The target is a PRC-barrel domain-containing protein from Nitrospirota. The site is mostly loops, with a few strand and helix residues, and it mixes hydrophobic side chains with charged ones. The binder is a 123-residue nanobody.

Target sequence: MLGLLTLGQTMLSVSSVSFADTVQAQEPMLFSTAGFQAGVIDEVQGSSIRIDGRSYVLKSAVVVLTHEGEPLEIERIIPTSLVKFHLKEGHIDKMVVTLPQ

Starting nanobody: EVQLLESGGGEVQPGGSLRLSCAASGFSVGDYVMSWYRQAPGKQREWVSTILEEGTTAYAESVKGRFTISRDNAKNTLYLQMSSLRAEDTAVYYCAKFDVTVTPRRLTNRFYWGQGTLVTVKP

Backbone model:
């Protein structure tokens, strides 16, 4: 998932601000980004969620937030939403959902 | 049983400061996502701030730089430090616990709310 940042970097090589620094300064991440993955939510079924075609089990007391940091009720998760999620022992323990407009 | 009791509201002049407290019982505030919400007269309840169990915080744009969420795990108390208060901050402020429980069959979620504490910023 990290392979295509380079296009933005070549465009920004003419500026004094590095692209990586700008992205990190702009990032609205609530948690450490270590170990987080990004994807598109396909569906929520029971206690599992499919993201980019792959099913994941959610851990007990999973943290579910909007990208601004508001707690997000499960019934408000909309398929096609962008998500950043963290795995602990193979299960999702935190996720940040960007709801489509 | 989960209980949340807000306090610290009152009247304040514009530009003033207040610290709200939320005494919790029935659970440990350090183990859950905790939030503050507020509701102005005639308006829908709106999100103000969140603190995660590991200490990361987030704020609504309207309060960034003026409000600080914190907690004291030993006292089992959540705080909202408010500064540079404005008339539009007048509202009843609520402490909230958001809980997502995973069972073998489904996810369930549940908000627990306090009764609120009134903050009035005088013109």
């Amino acid at each position: 998932m990290l392979g295509l940042l380079t296009l933005g970097q070549t465009m920004l090589s003419v500026s004094s601000v590095s692209f990586a620094d700008t992205v990190q300064a702009q990032e609205p991440m609530l948690f450490s980004t270590a170990g987080f993955q990004a994807g598109v939510i396909d569906e929520v079924q029971g206690s599992s969620i499919r993201i980019d075609g792959r099913s994941y089990v959610l851990k007990s007391a999973v943290v579910v937030l909007t990208h601004e940091g508001e707690p997000l009720e499960i019934e408000r998760i909309i398929p096609t939403s962008l998500v950043k999620f963290h795995l602990k022992e193979g299960h999702i323990d935190k996720m940040v959902v960007t709801l489509p407009q | 049983e989960v209980q949340l009791l807000e306090s610290g509201g009152g009247e304040v002049q514009p530009g003033g400061s207040l610290r709200l407290s939320c005494a919790a019982s029935g659970f440990s505030v350090g183990d859950y996502v905790m939030s503050w919400y507020r509701q102005a007269p005639g308006k829908q309840r709106e999100w103000v701030s969140t603190i995660l169990e590991e200490g990361t915080t987030a704020y609504a744009e309207s309060v960034k730089g003026r409000f600080t969420i914190s907690r004291d795990n030993a006292k089992n108390t959540l705080y909202l430090q408010m500064s540079s208060l404005r008339a539009e901050d007048t509202a009843v402020y609520y402490c909230a616990k958001f809980d997502v429980t995973v069972t073998p069959r489904r996810l369930t979620n549940r908000f627990y709310w306090g009764q609120g504490t009134l903050v009035t910023v005088k013109p």

All structures and binding effects here are computed predictions, not laboratory measurements. Each variant swaps nanobody residues in the parent, meaning the best design so far. Numbering runs sequentially along each chain rather than following an antibody scheme.

## Variant 1: L107->V

With L107->V in CDR3, the binder is predicted to track the parent closely. Leucine touches target S47, L58 and I74 and makes a backbone hydrogen bond to G46. Valine keeps only I74, and binder T103 loses its hydrogen bond to target S47. Those contacts appear dispensable, but the swap is not kept.

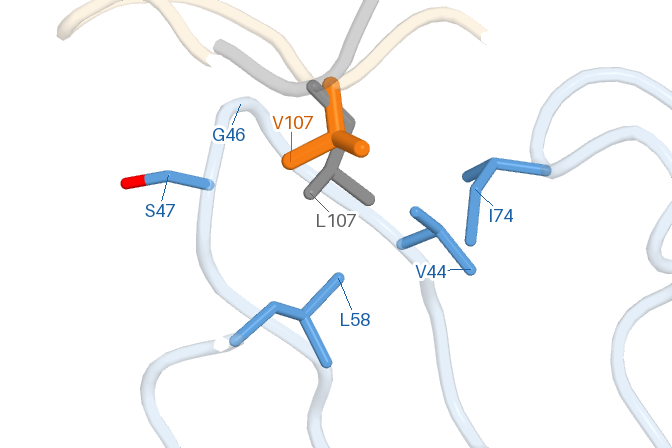
L107->V near target G46, S47, L58 and I74, with the old side chain gray, the new one orange and target residues blue. Here and below, any dashes link polar atoms that lie close in one sampled model; the description keeps to bonds found in a majority of the models.

## Variant 2: L52->D

Predicted affinity falls sharply with L52->D in CDR2. Leucine rests against target F31 and L65, while aspartate leaves the nanobody without a reliable binding position. Burying a charge against this greasy patch probably costs too much.

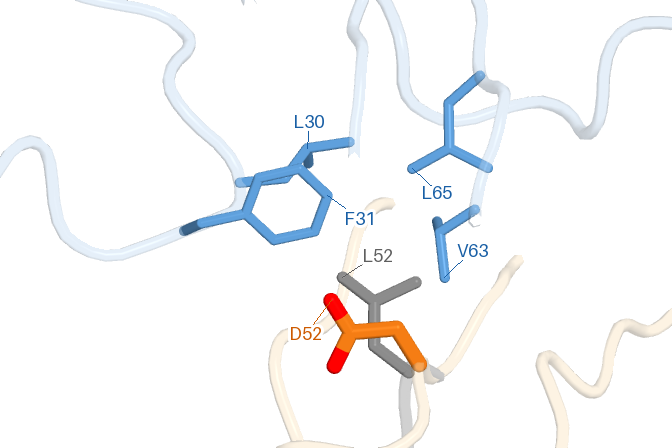
L52->D overlaid on the parent's pose, near target F31 and L65.

## Variant 3: T56->E and A58->Q

I read the CDR2 pair T56->E and A58->Q as a large predicted loss for binding. Threonine contacts target L30, and alanine grazes L30, E68 and G69. The variant yields no convincing complex. Longer side chains may crowd this area, though neither swap can be blamed alone.

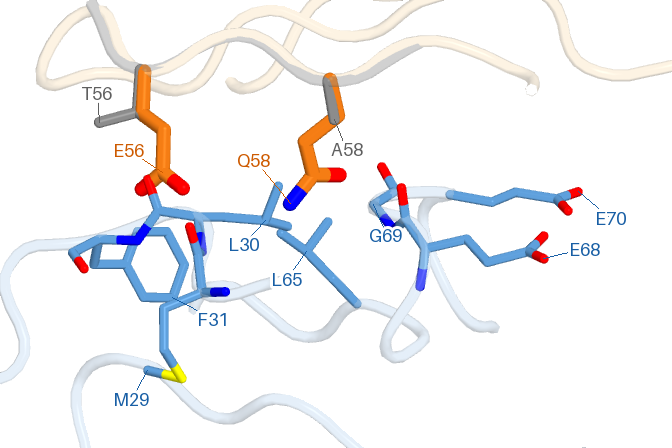
T56->E and A58->Q overlaid on the parent's pose, near target L30, E68 and G69.

## Variant 4: F98->R

F98->R in CDR3 is expected to make a far looser binder. The ring lies along target P71, L72 and E73, and with arginine the binding arrangement becomes uncertain. A flexible, charged side chain seems a poor substitute for that flat surface, even beside a glutamate.

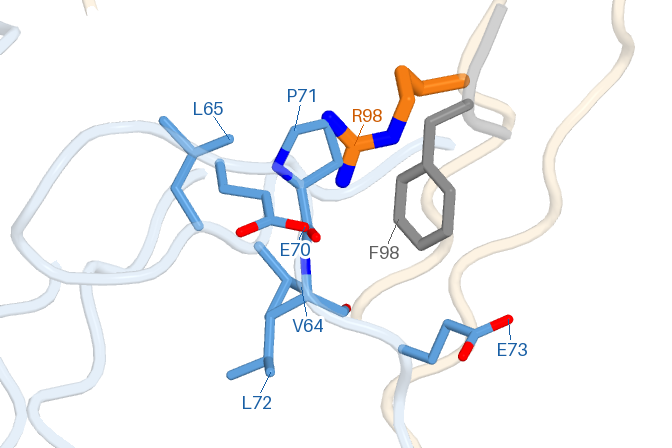
F98->R overlaid on the parent's pose, near target P71, L72 and E73.

## Variant 5: T50->V and F98->W

Pairing T50->V in CDR2 with F98->W is modelled as strongly unfavorable for binding. Valine lacks the hydroxyl that bonds to the backbone of target G69, and tryptophan may be too large against target P71 through E73. With no trustworthy complex to inspect, either could be responsible.

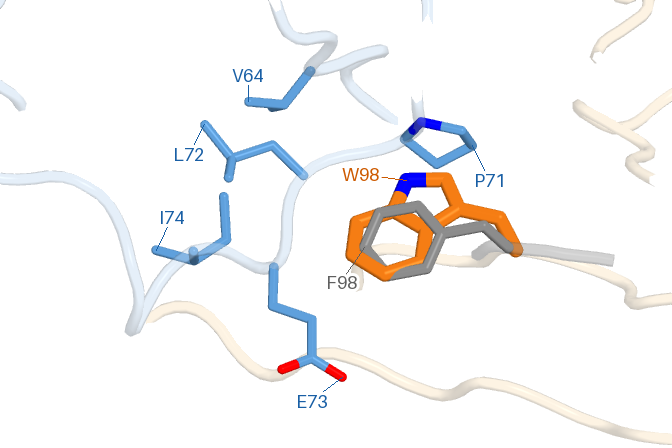
F98->W beside target P71, L72 and E73.

## Variant 6: L52->W and N109->R

The computed effect of L52->W with the CDR3 swap N109->R is strongly negative. In the parent, leucine meets target F31 and L65, while asparagine touches target E73 and hydrogen-bonds to E75. Both replacements are bulkier and may not fit, but the variant cannot be placed reliably enough to tell.

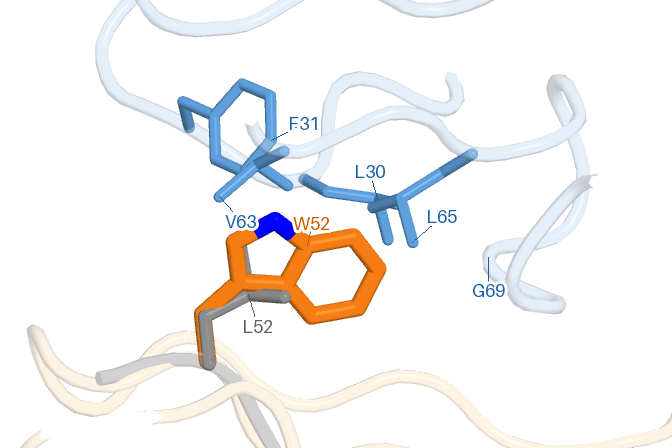
L52->W overlaid on the parent's pose, near target F31 and L65.

## Variant 7: N109->K

With N109->K, the binder is predicted to fall far short of the parent. Lysine trades asparagine's hydrogen bond for salt bridges to target E73 and E75, and binder V102 gains contact with target S47. These attractive-looking contacts do not explain the result.

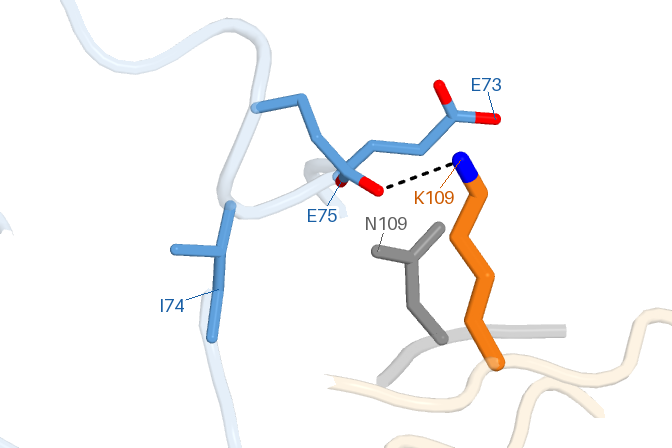
N109->K beside target E73, I74 and E75.

## Variant 8: N109->S

Predicted affinity improves with N109->S, and this variant becomes the parent. Serine preserves the contact with target E73 and the hydrogen bond to E75. It also touches target I74, bonds to that residue's backbone, and uses its own backbone for another bond to E75. Binder T103 loses its bond to target S47, but the shorter side chain may compensate by letting the loop sit closer.

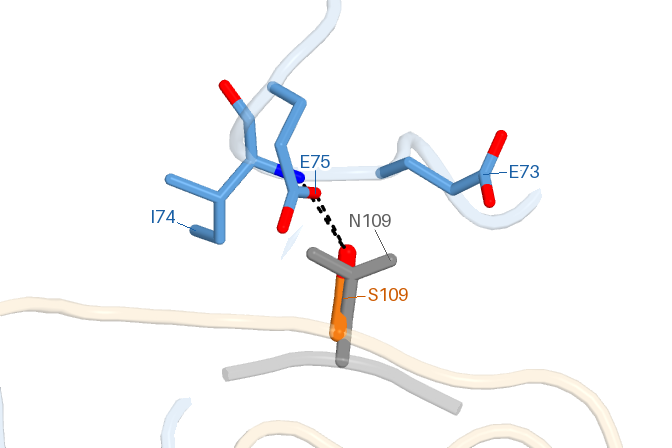
N109->S beside target E73, I74 and E75.

## Variant 9: Y59->T

As I see it, Y59->T in CDR2 is a predicted non-event for binding, so the parent stays. Neither residue makes lasting contact with the target here. Binder E54 loses its salt bridge to target K94, suggesting that this particular bridge is not essential.

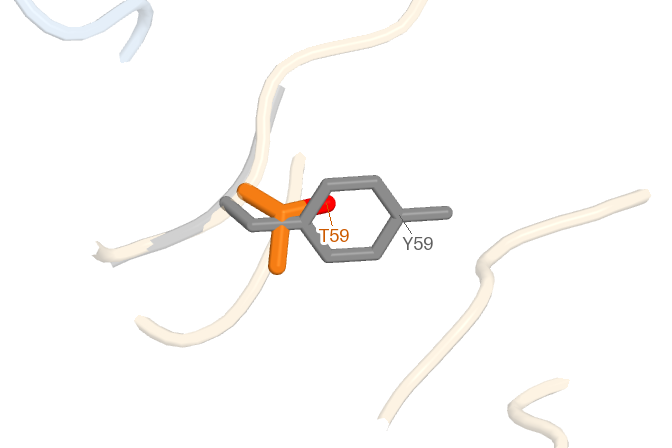
Y59->T, with no target residue near enough to show.

## Variant 10: V102->F

V102->F in CDR3 is expected to loosen binding. Valine lightly brushes target S47, L58, K59 and S60. Phenylalanine settles against S47 and S60, and binder R106 gains contact with target G46. The firmer packing offers no clear reason for the decline.

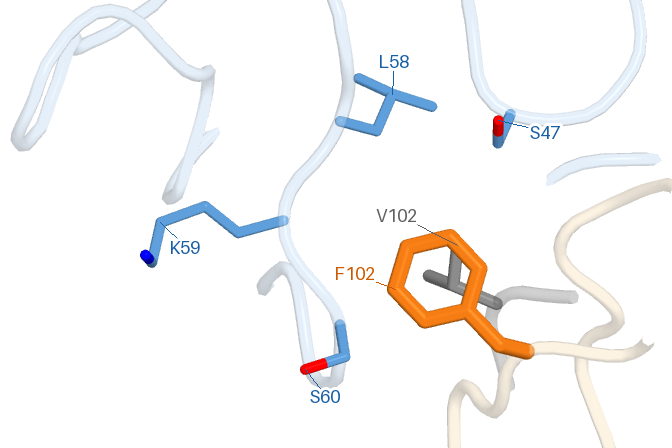
V102->F among target S47, L58, K59 and S60.

## Variant 11: F111->Q

F111->Q in CDR3 goes down as unfavorable for predicted binding. Phenylalanine presses against target P71 and E73, which glutamine only skims. The likely cost is losing a broad nonpolar face against the proline ring.

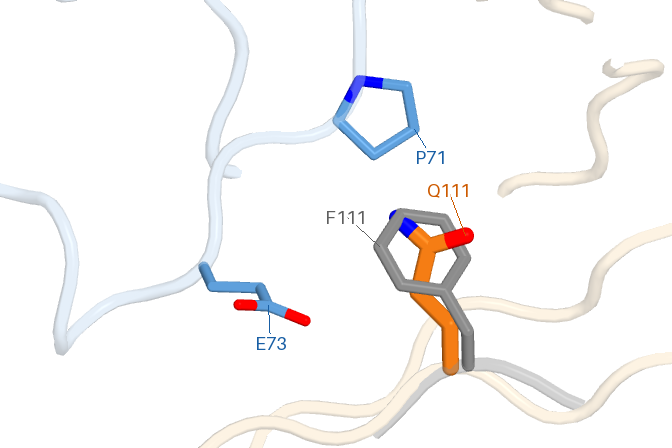
F111->Q beside target P71 and E73.

## Variant 12: A58->D

The modelled effect of A58->D on binding is strongly negative. Alanine sits just within reach of target L30, E68 and G69, and with aspartate no dependable complex emerges. Extra bulk could explain both this and the earlier glutamine variant, while repulsion from target E68 may add to the cost here.

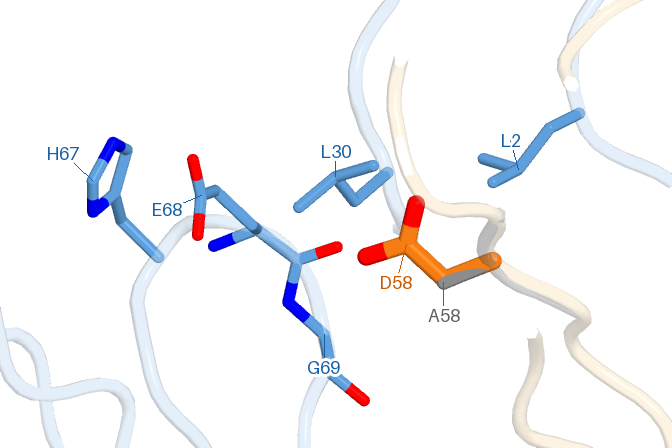
A58->D overlaid on the parent's pose, near target L30, E68 and G69.

## Variant 13: T50->L and S109->R

Carrying T50->L and S109->R, the binder is predicted to underperform the parent badly. The swaps remove hydroxyls that bond to target G69 and to target I74 and E75, respectively, and both add bulk. The resulting placement is uncertain, and their effects cannot be separated.

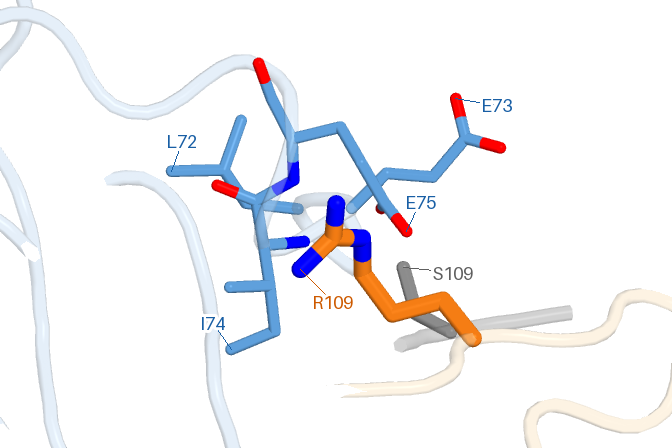
S109->R overlaid on the parent's pose, near target E73, I74 and E75.

## Variant 14: R105->Q and S109->W

Predicted affinity drops steeply with R105->Q and S109->W, both in CDR3. Binder position 105 has only glancing contact before and after. Tryptophan lies against target L72, E73 and I74 but loses serine's hydrogen bonds. Binder F98 also loses target L72 and E73, although binder V102 gains target S47 and K59. The large ring may disturb the loop, but it is not tested alone.

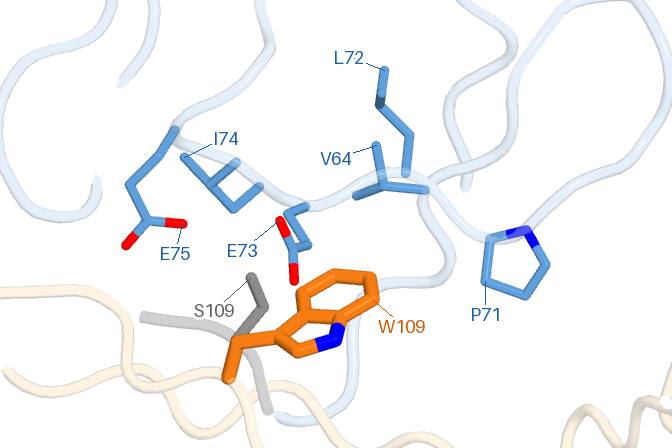
S109->W near target L72, E73, I74 and E75.

## Variant 15: L52->I

L52->I is expected to make a tighter binder, and it is carried forward. In the current parent, leucine leans on target L65. Isoleucine meets target F31 instead, and binder V33 gains contact with target P71. Moving the side chain's branch point may improve the fit while preserving its size and hydrophobicity.

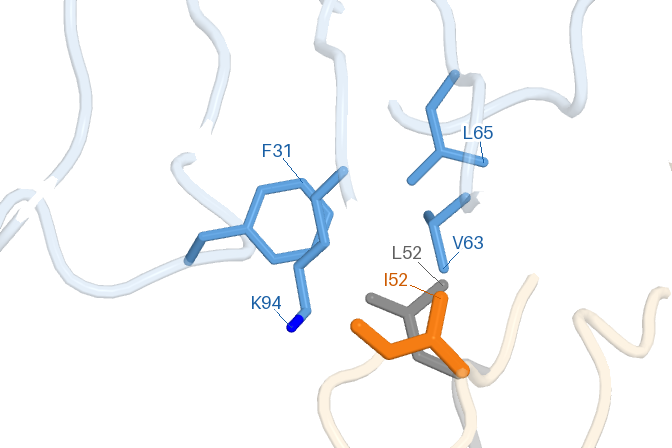
L52->I among target F31, V63, L65 and K94.

## Variant 16: E54->D and L107->S

E54->D in CDR2 together with L107->S comes out favorable for predicted binding, and both are kept. Aspartate retains the salt bridge to target K94. Serine gives up leucine's contacts with target S47 and L58, but still touches I74 and hydrogen-bonds to the backbone of G46. Elsewhere, binder I52 reaches target K94, and binder T57 gains hydrogen bonds to the backbone of target M29. CDR2 may be seated better, though neither swap can claim the gain alone.

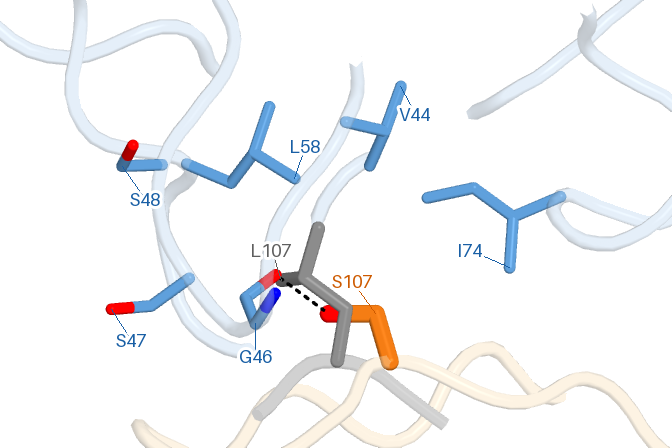
L107->S near target G46, S47, L58 and I74.

## The final design

The best design combines L52->I, E54->D, L107->S and N109->S. It is predicted to bind far better than the start, with a confidently modelled interface.

Final nanobody: EVQLLESGGGEVQPGGSLRLSCAASGFSVGDYVMSWYRQAPGKQREWVSTIIEDGTTAYAESVKGRFTISRDNAKNTLYLQMSSLRAEDTAVYYCAKFDVTVTPRRSTSRFYWGQGTLVTVKP

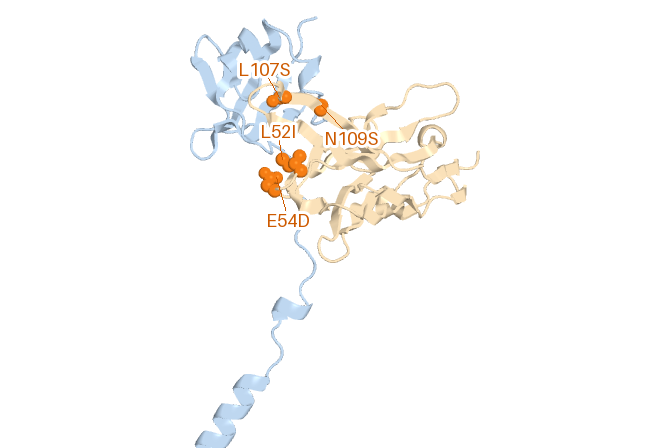
The final complex, with the target pale blue, the binder pale orange and side chains changed from the start as orange spheres.

## What this target wants

The predictions favor phenylalanines at binder positions 98 and 111, covering the target loop around P71 and E73. Beside them, a small serine at 109 hydrogen-bonds to target I74 and E75. Binder Y37, W47 and T50 hold the neighboring target stretch from E68 to E70, though none is tested alone.

In CDR2, the favored arrangement is a medium-sized hydrophobe at 52, preferably isoleucine, against target F31, with acidic residues at 53 and 54 near target K94 and a small alanine at 58. In CDR3, position 107 is more forgiving, accepting leucine, valine or, alongside D54, serine.

The predictions argue against aspartate at binder positions 52 and 58, arginine at 98, phenylalanine at 102 and glutamine at 111. Every variant with a long or bulky residue at 109 also fares poorly, even when it forms salt bridges. At this site, a close fit appears to matter more than added charge pairing.